# Side-chain replacements in a minibinder against a cytidine deaminase

The target was a cytidine deaminase from Ustilaginomycotina.

Target sequence: MDRAAWVAEHRVRLLEQAVDAKNLSYSPYSVFRVGAALLLDDGTIVQGANVENASYGACICAERSAICRKMVDADLRTKQIVAVAVSSDNEAPCTPCGICRQVVREFCTPSTPIFMPYKQWTAEADRPEHVLVCTLEQLLPHSFGPDMLHLEGRGT

Starting binder sequence: GVREVLRKLEKEEKEFYGNSELKMRFQNYILNAVEMQSEEAYKAFFDFLKENVSEEIYELFKREYEEIGDPAKFFELLFEAYRQQ

A model of the two together, with the target as the first chain:
């Protein structure tokens, strides 16, 4: 399967799902919604949204919420994440925080595209100028990941 | 090749590469072209390039695009060359 062709086929739907996922947000303290969506290799899309806490260190980001939802679902757990989208109420694209970049690194390849639409993006007018795209590698260069734990003699 | 044209852009368009906003937009047009695989995305890249670099550099990118003949392949190769800088 050509990953880029598969992602291109599903891009608009993935972006719509991330934008719609803002409606799932629990954000009573900041009133700032973030939605995320994971595109899986079977075409399934898994949504997540930020879940705030009165103790801000206990807040869960949208990307992490989506990944946890995916990973605790027995039918989805083994499917590969091939793209991620993140949307917020900000005018500018919402980039993952450092913790969320590391959580995404655990389950995604370095080449995985991360789509971050601007507020003005619409499904009817999907334009390059309205979506910031980065690979996971660009967001977290030289990152530690699962492949680094399979060293000779330590993984036997 | 694509790698040589990109290296020439870096060498000869210092104002472009020294401008963090333009460099970010350049990368973003490339990645959108890779991930959209549409004529609109391909045109948007070349329109951006024509507006922001010399005609000589623009024509080198156009030539490589036409010689490869497959837009998806051109942009995949371009992104690979870009990320290896």
């Amino acid at each position: 399967m050509d990953r880029a062709a598969w992602v291109a086929e599903h891009r608009v739907r993935l972006l719509e799902q991330a934008v719609d996922a803002k409606n799932l947000s629990y954000s009573p303290y900041s009133v700032f919604r973030v939605g995320a969506a994971l595109l899986l290799d079977d075409g399934t899309i898994v949504q997540g949204a930020n879940v705030e806490n009165a103790s801000y260190g206990a807040c869960i980001c949208a990307e992490r919420s989506a990944i946890c939802r995916k990973m605790v679902d027995a039918d989805l757990r083994t499917k590969q994440i091939v793209a991620v989208a993140v949307s917020s109420d900000n005018e500018a694209p919402c980039t993952p925080c450092g913790i969320c970049r590391q959580v995404v690194r655990e389950f995604c390849t370095p080449s995985t595209p991360i789509f971050m639409p601007y507020k003005q993006w619409t499904a009817e007018a999907d334009r390059p100028e309205h979506v910031l795209v980065c690979t996971l590698e660009q967001l977290l260069p030289h990152s530690f990941g699962p492949d680094m734990l399979h060293l000779e003699g330590r993984g036997t | 090749g694509v790698r040589e044209v990109l290296r020439k852009l870096e060498k000869e368009e210092k104002e472009f590469y020294g401008n963090s906003e333009l460099k970010m937009r350049f990368q973003n047009y490339i990645l959108n072209a890779v991930e959209m695989q549409s004529e609109e995305a391909y045109k948007a890249f070349f329109d951006f390039l024509k507006e922001n670099v010399s005609e000589e550099i623009y024509e080198l990118f156009k030539r490589e695009y036409e010689e490869i003949g497959d837009p998806a392949k051109f942009f995949e190769l371009l992104f690979e060359a870009y990320r290896q800088q």

All structures were modelled rather than measured, so every effect on binding is a prediction.

## 1. Q27→H + Q37→L

For the Q27→H + Q37→L variant, the interface was predicted to bind far worse than that of the starting design, which remained the running best. Binder H27 preserved the hydrogen bond to target Q138, while L37, in a loop, added target A4 to its contacts with A5 and A8. Elsewhere, binder Y29 lost its hydrogen bond and packing with target E129. That loss may have contributed, but the replaced residues' own contacts did not explain the decline.

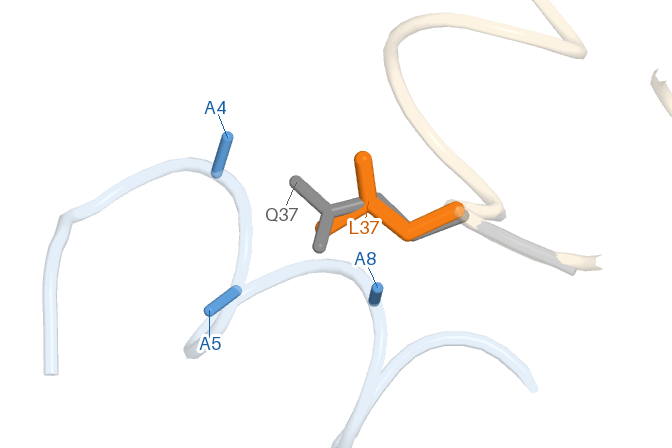
Q37→L beside target A4, A5 and A8, with the old side chain gray, the new one orange and target residues blue. Dashes in these pictures mark polar contacts in a single prediction; the description keeps to bonds found in a majority of the models.

## 2. E76→K + F79→L

With E76→K + F79→L, the modelled association deteriorated sharply. In binder helix 6, K76 turned a like-charge approach to target D2 into a salt bridge, but L79 lost the phenylalanine's packing against target T135 and Q138. Binder L31 and N32 also lost contacts. The shorter leucine may have cost more than an exposed salt bridge could repay.

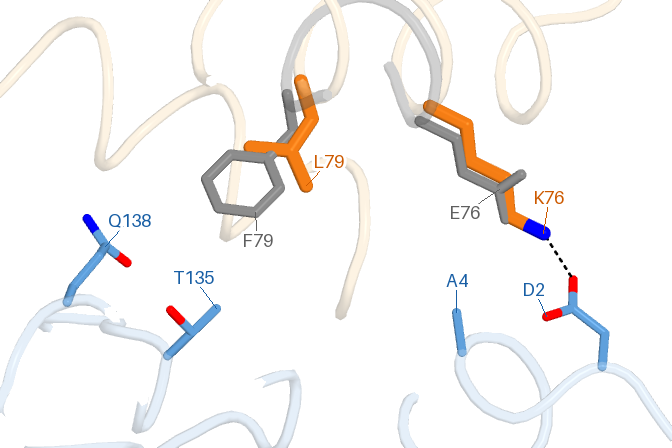
E76→K and F79→L with target D2, A4, T135 and Q138.

## 3. M24→L + L31→Q

M24→L + L31→Q yielded a binder expected to grip the target far less firmly than the running best, and it could not be placed reliably. In binder helix 3, M24 had made no lasting target contact, whereas L31 had rested on the strand residues V133 and C134 of the target. A polar amide plausibly suited this nonpolar patch less well.

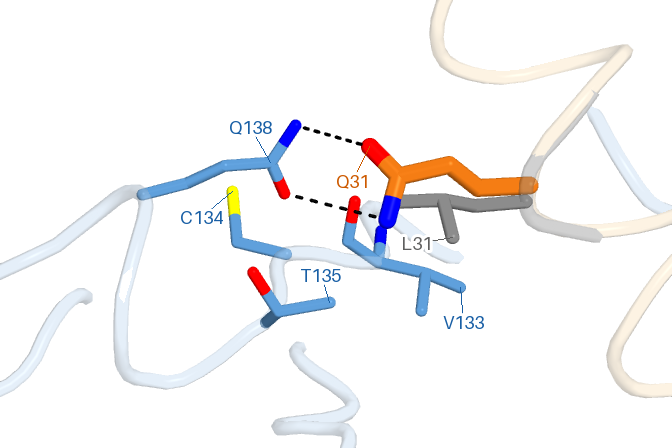
L31→Q with target V133, C134, T135 and Q138.

## 4. K23→L + E35→L

Following K23→L + E35→L, the target was predicted to be bound better, and this candidate became the running best. Binder position 23 stayed out of steady contact. At position 35, also in helix 3, leucine gave up a salt bridge to target R3, retained target P113 and F115, and gained A4 and V7. Binder N32 lost its hydrogen bond to the backbone of target P128. Filling a hydrophobic site between the target's helix and strand probably outweighed these losses, although K23→L was never tested separately.

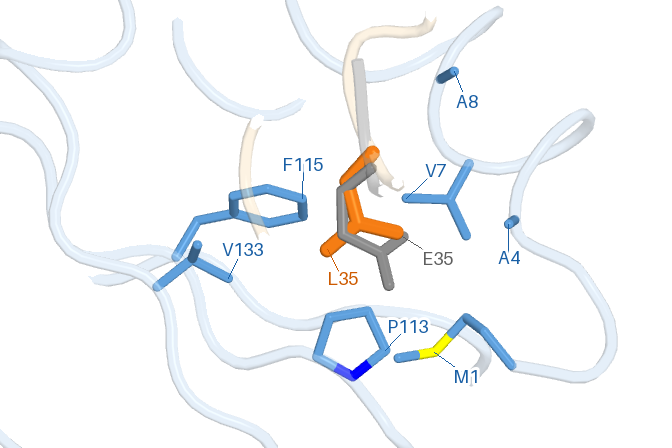
E35→L among target M1, A4, V7, A8, P113, F115 and V133.

## 5. Y29→H + F79→L

After Y29→H + F79→L, the complex was expected to form far less readily, and its geometry was uncertain. Binder Y29 had lain against target P128 and E129, hydrogen bonding to the latter, while F79 had covered target T135. Both replacements were smaller and may have fallen short of those partners.

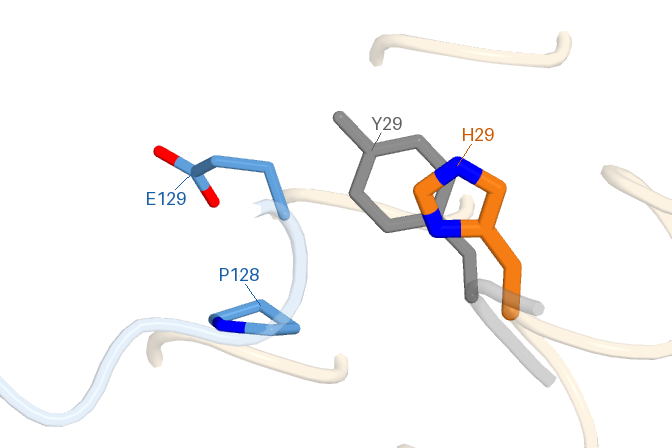
Y29→H beside target P128 and E129.

## 6. Q27→L + N32→F

For the Q27→L + N32→F variant, predicted binding was much weaker, with no dependable arrangement of the chains. Binder Q27 had hydrogen bonded to target Q138, and N32 to target R11 and the V131 backbone. Neither new side chain could form such bonds, and phenylalanine may also have crowded the space beside target P128.

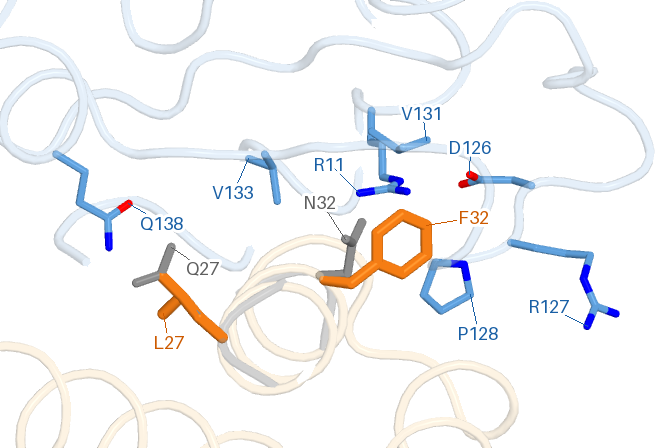
N32→F and Q27→L, laid onto the earlier design's pose, with target R11, D126, R127, P128, V131, V133 and Q138.

## 7. N28→L + Q37→Y

With N28→L + Q37→Y, the computed association deteriorated severely and no clear binding mode emerged. Binder N28 had touched target L132 and hydrogen bonded to the backbone of V131 and V133. An amide can pair with a strand edge in this way, whereas leucine cannot. Tyrosine at binder position 37 may separately have been too bulky beside target A5 and A8.

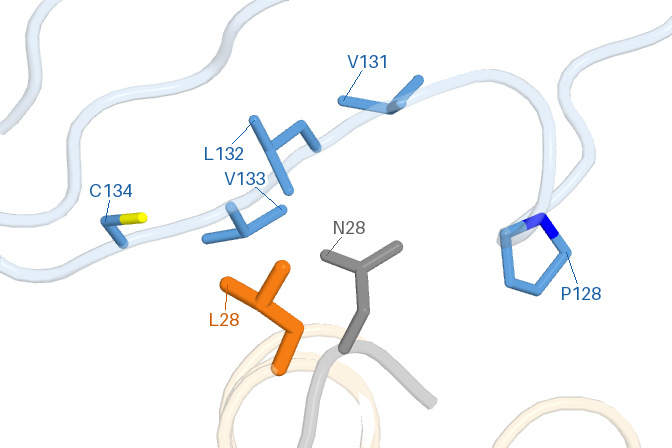
N28→L with target P128, V131, L132, V133 and C134.

## 8. L35→V + F79→P

L35→V + F79→P gave a binder predicted to hold the target far less firmly, in an unresolved orientation. Valine at binder position 35 may have been too short to span target A4, V7, P113 and F115. Proline removed the ring that had met target T135 and could also have distorted binder helix 6.

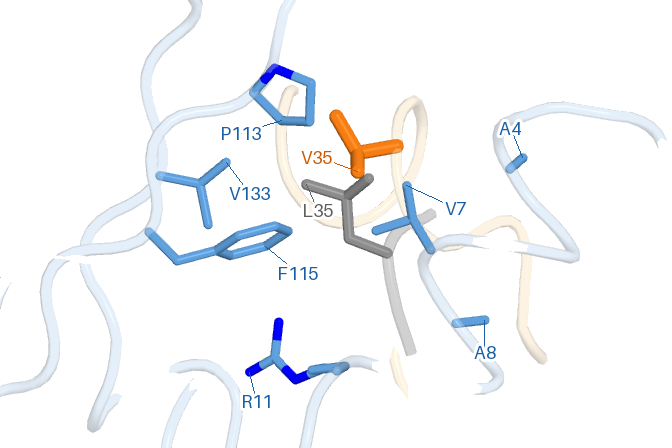
L35→V among target A4, V7, A8, R11, P113, F115 and V133.

## 9. Q37→D + R83→I

Following Q37→D + R83→I, the target was expected to be bound much worse than by the running best. Binder D37 only grazed target A8, where glutamine had contacted both A5 and A8. In helix 6, I83 exchanged a salt bridge with target E137 for packing against Q138. Either the lost coverage or the lost charge pairing could have been responsible.

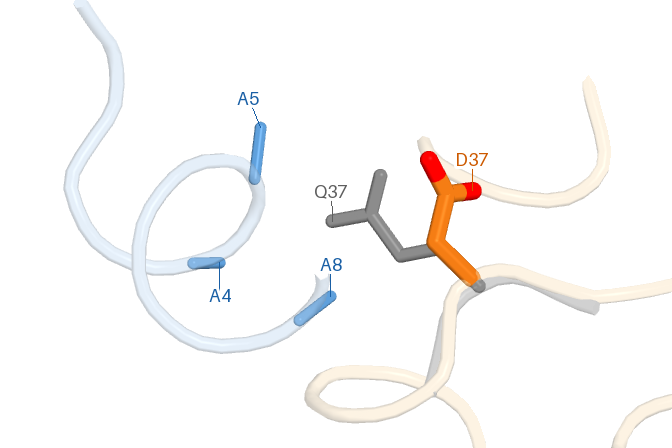
Q37→D beside target A4, A5 and A8.

## 10. N28→L + R83→K

When the binder underwent N28→L + R83→K, its complex was predicted to form far less readily, and its placement was unreliable. Lysine conserved the charge that had paired with target E137. Suspicion therefore fell mainly on binder L28, which again could not bond to the backbone of target V131 and V133.

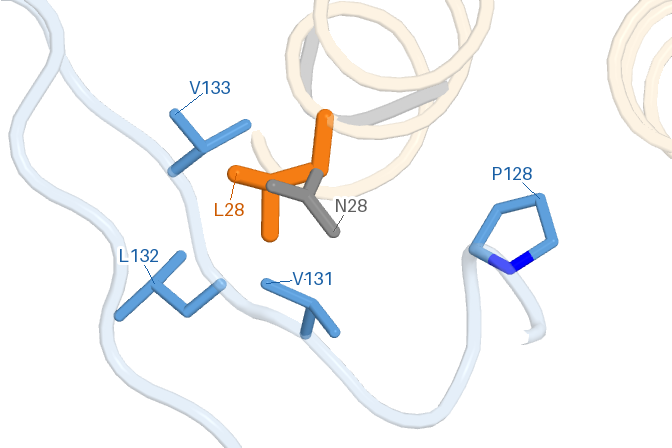
N28→L, laid onto the earlier design's pose, with target P128, V131, L132 and V133.

## 11. Y29→M + M36→L

For the Y29→M + M36→L variant, the modelled interface bound far worse and had no well-defined structure. Binder M29 lacked the ring and hydroxyl that had engaged target P128 and E129. Binder M36 had lain against target R11, D126 and P128, a surface that its flexible chain may have followed better than branched leucine could.

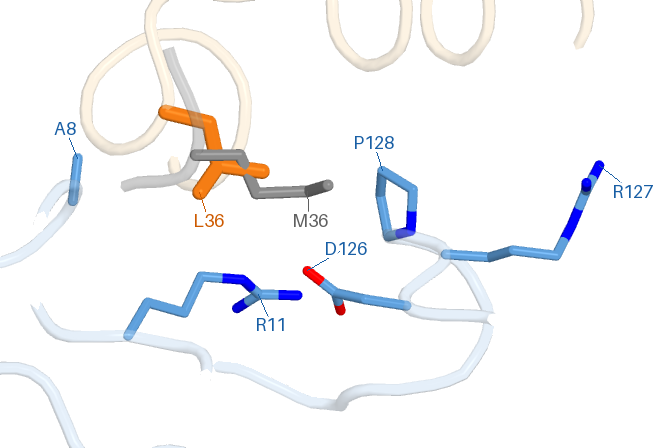
M36→L with target A8, R11, D126, R127 and P128.

## 12. L35→I + Q37→M

With L35→I + Q37→M, the predicted association deteriorated greatly, leaving the binder's position in doubt. Isoleucine, like valine, branches next to the backbone, which may have hindered its fit between target A4, V7, P113 and F115. Binder M37 also removed the amide beside target A5 and A8, so shape at position 35 was only one possible cause.

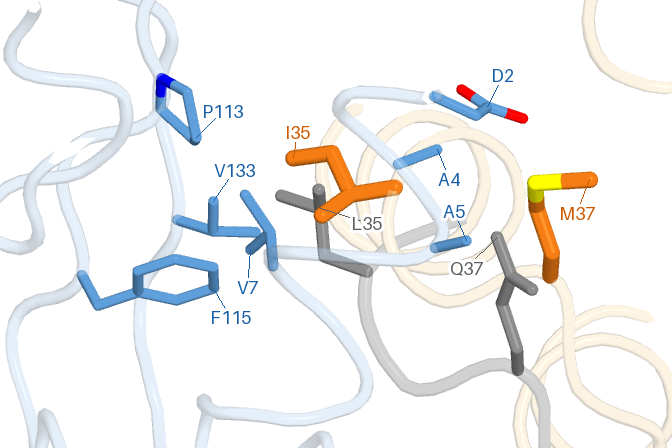
L35→I and Q37→M with target D2, A4, A5, V7, P113, F115 and V133.

## 13. Y29→H + L31→M

Y29→H + L31→M yielded a binder expected to grip much less firmly, without a trustworthy model of the complex. Methionine kept binder position 31 nonpolar opposite target V133 and C134. Histidine's shorter reach toward target E129 was perhaps the likelier cause, consistent with candidate 5.

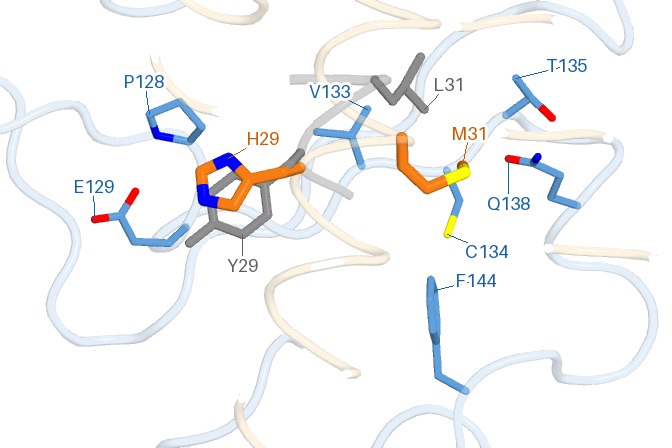
L31→M and Y29→H with target P128, E129, V133, C134, T135, Q138 and F144.

## 14. N28→G + M36→L

Following N28→G + M36→L, the target was predicted to be bound far worse, and no convincing arrangement was found. Glycine removed the binder amide that had bonded to the target's V131 and V133 backbone, and it tends to destabilize helices. Leucine may again have fitted poorly against target R11, D126 and P128.

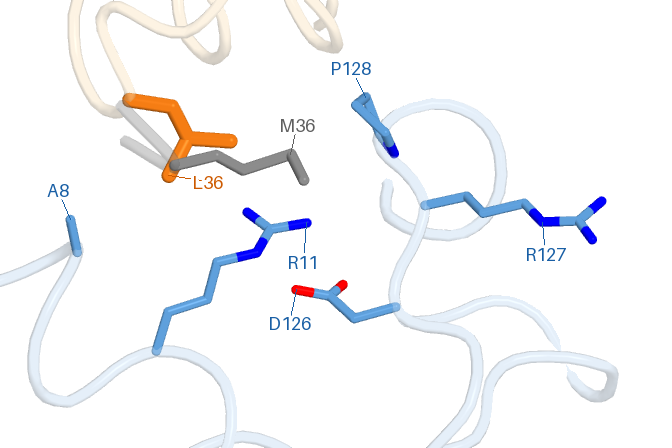
M36→L with target A8, R11, D126, R127 and P128.

## 15. E4→R + L35→Y

After E4→R + L35→Y, the complex was expected to form more readily, and both replacements entered the running best. Binder position 4, in helix 1, had no persistent target contact before or after. Y35 met the same target residues as leucine (A4, V7, P113 and F115), and binder N32 regained its hydrogen bond to the target P128 backbone. The broad ring may have filled the site more completely, though an indirect effect of E4→R could not be excluded.

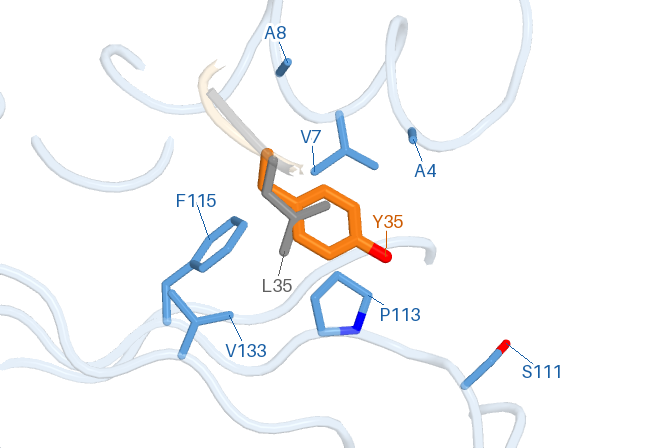
L35→Y among target A4, V7, A8, S111, P113, F115 and V133.

## 16. Q37→D + F79→A

For the Q37→D + F79→A variant, the interface was predicted to bind worse than that of the running best. Binder D37 again left target A5 and only brushed A8, while A79 no longer held target T135. Both shorter side chains apparently uncovered target surface without compensation.

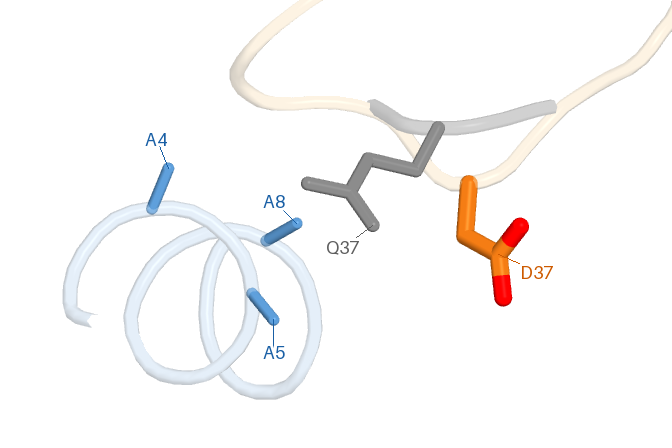
Q37→D beside target A4, A5 and A8.

## 17. L31→E + A44→R

With L31→E + A44→R, the modelled association deteriorated, and the running best was retained. Binder E31 still touched target V133 but traded packing on C134 for hydrogen bonds to its backbone and to Q138. In binder helix 4, A44 had scarcely reached target P128 and E129. R44 lay against both and formed a salt bridge with E129, but also pressed on the like-charged target R127. Binder N28 and Y35 gained contacts as well. Repulsion and the cost of burying a carboxylate may have outweighed these additions.

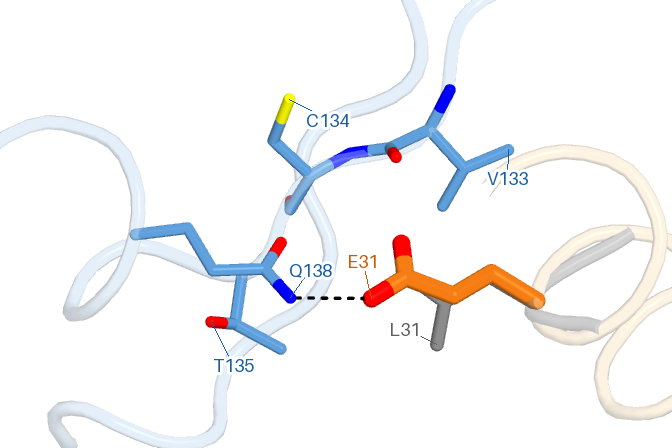
L31→E with target V133, C134, T135 and Q138.

## What the target wants from a binder

The best design overall was candidate 15, which differed from the start by E4→R + K23→L + E35→Y. It was predicted to bind far better, through a confidently modelled interface.

Final binder sequence: GVRRVLRKLEKEEKEFYGNSELLMRFQNYILNAVYMQSEEAYKAFFDFLKENVSEEIYELFKREYEEIGDPAKFFELLFEAYRQQ

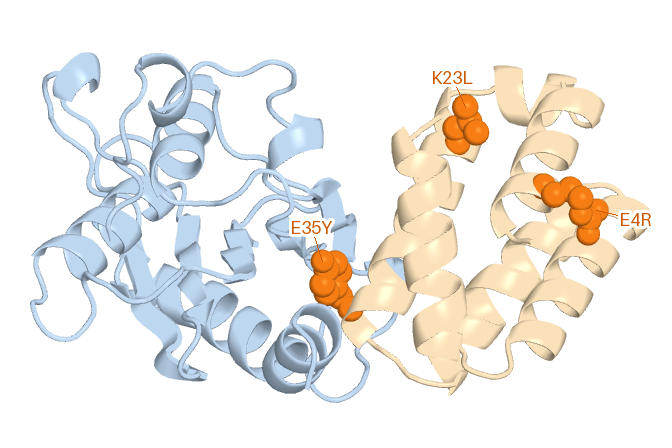
The final complex, with the target pale blue, the binder pale orange and side chains differing from the start as orange spheres.

Binder helix 3 carried most of the interface. The predictions favored tyrosine, or failing that leucine, at position 35, against target A4, V7, P113 and F115. They also favored retaining the amides of binder N28 and N32 toward the target backbone, and that of Q27 toward target Q138. The favored packing residues were binder Y29 on target P128 and E129, L31 on V133 and C134, and M36 on R11 and the D126–P128 stretch. At the edges, the preferred designs kept binder Q37 against target A5 and A8, and F79 against T135.

The predictions disfavored nonpolar replacements for the hydrogen-bonding amides, valine or isoleucine at binder position 35, polar residues at 31, and smaller side chains at 29, 37 or 79. Added salt bridges did not rescue the candidates that gained them. Because every replacement was made as part of a pair, each of these preferences remained an inference.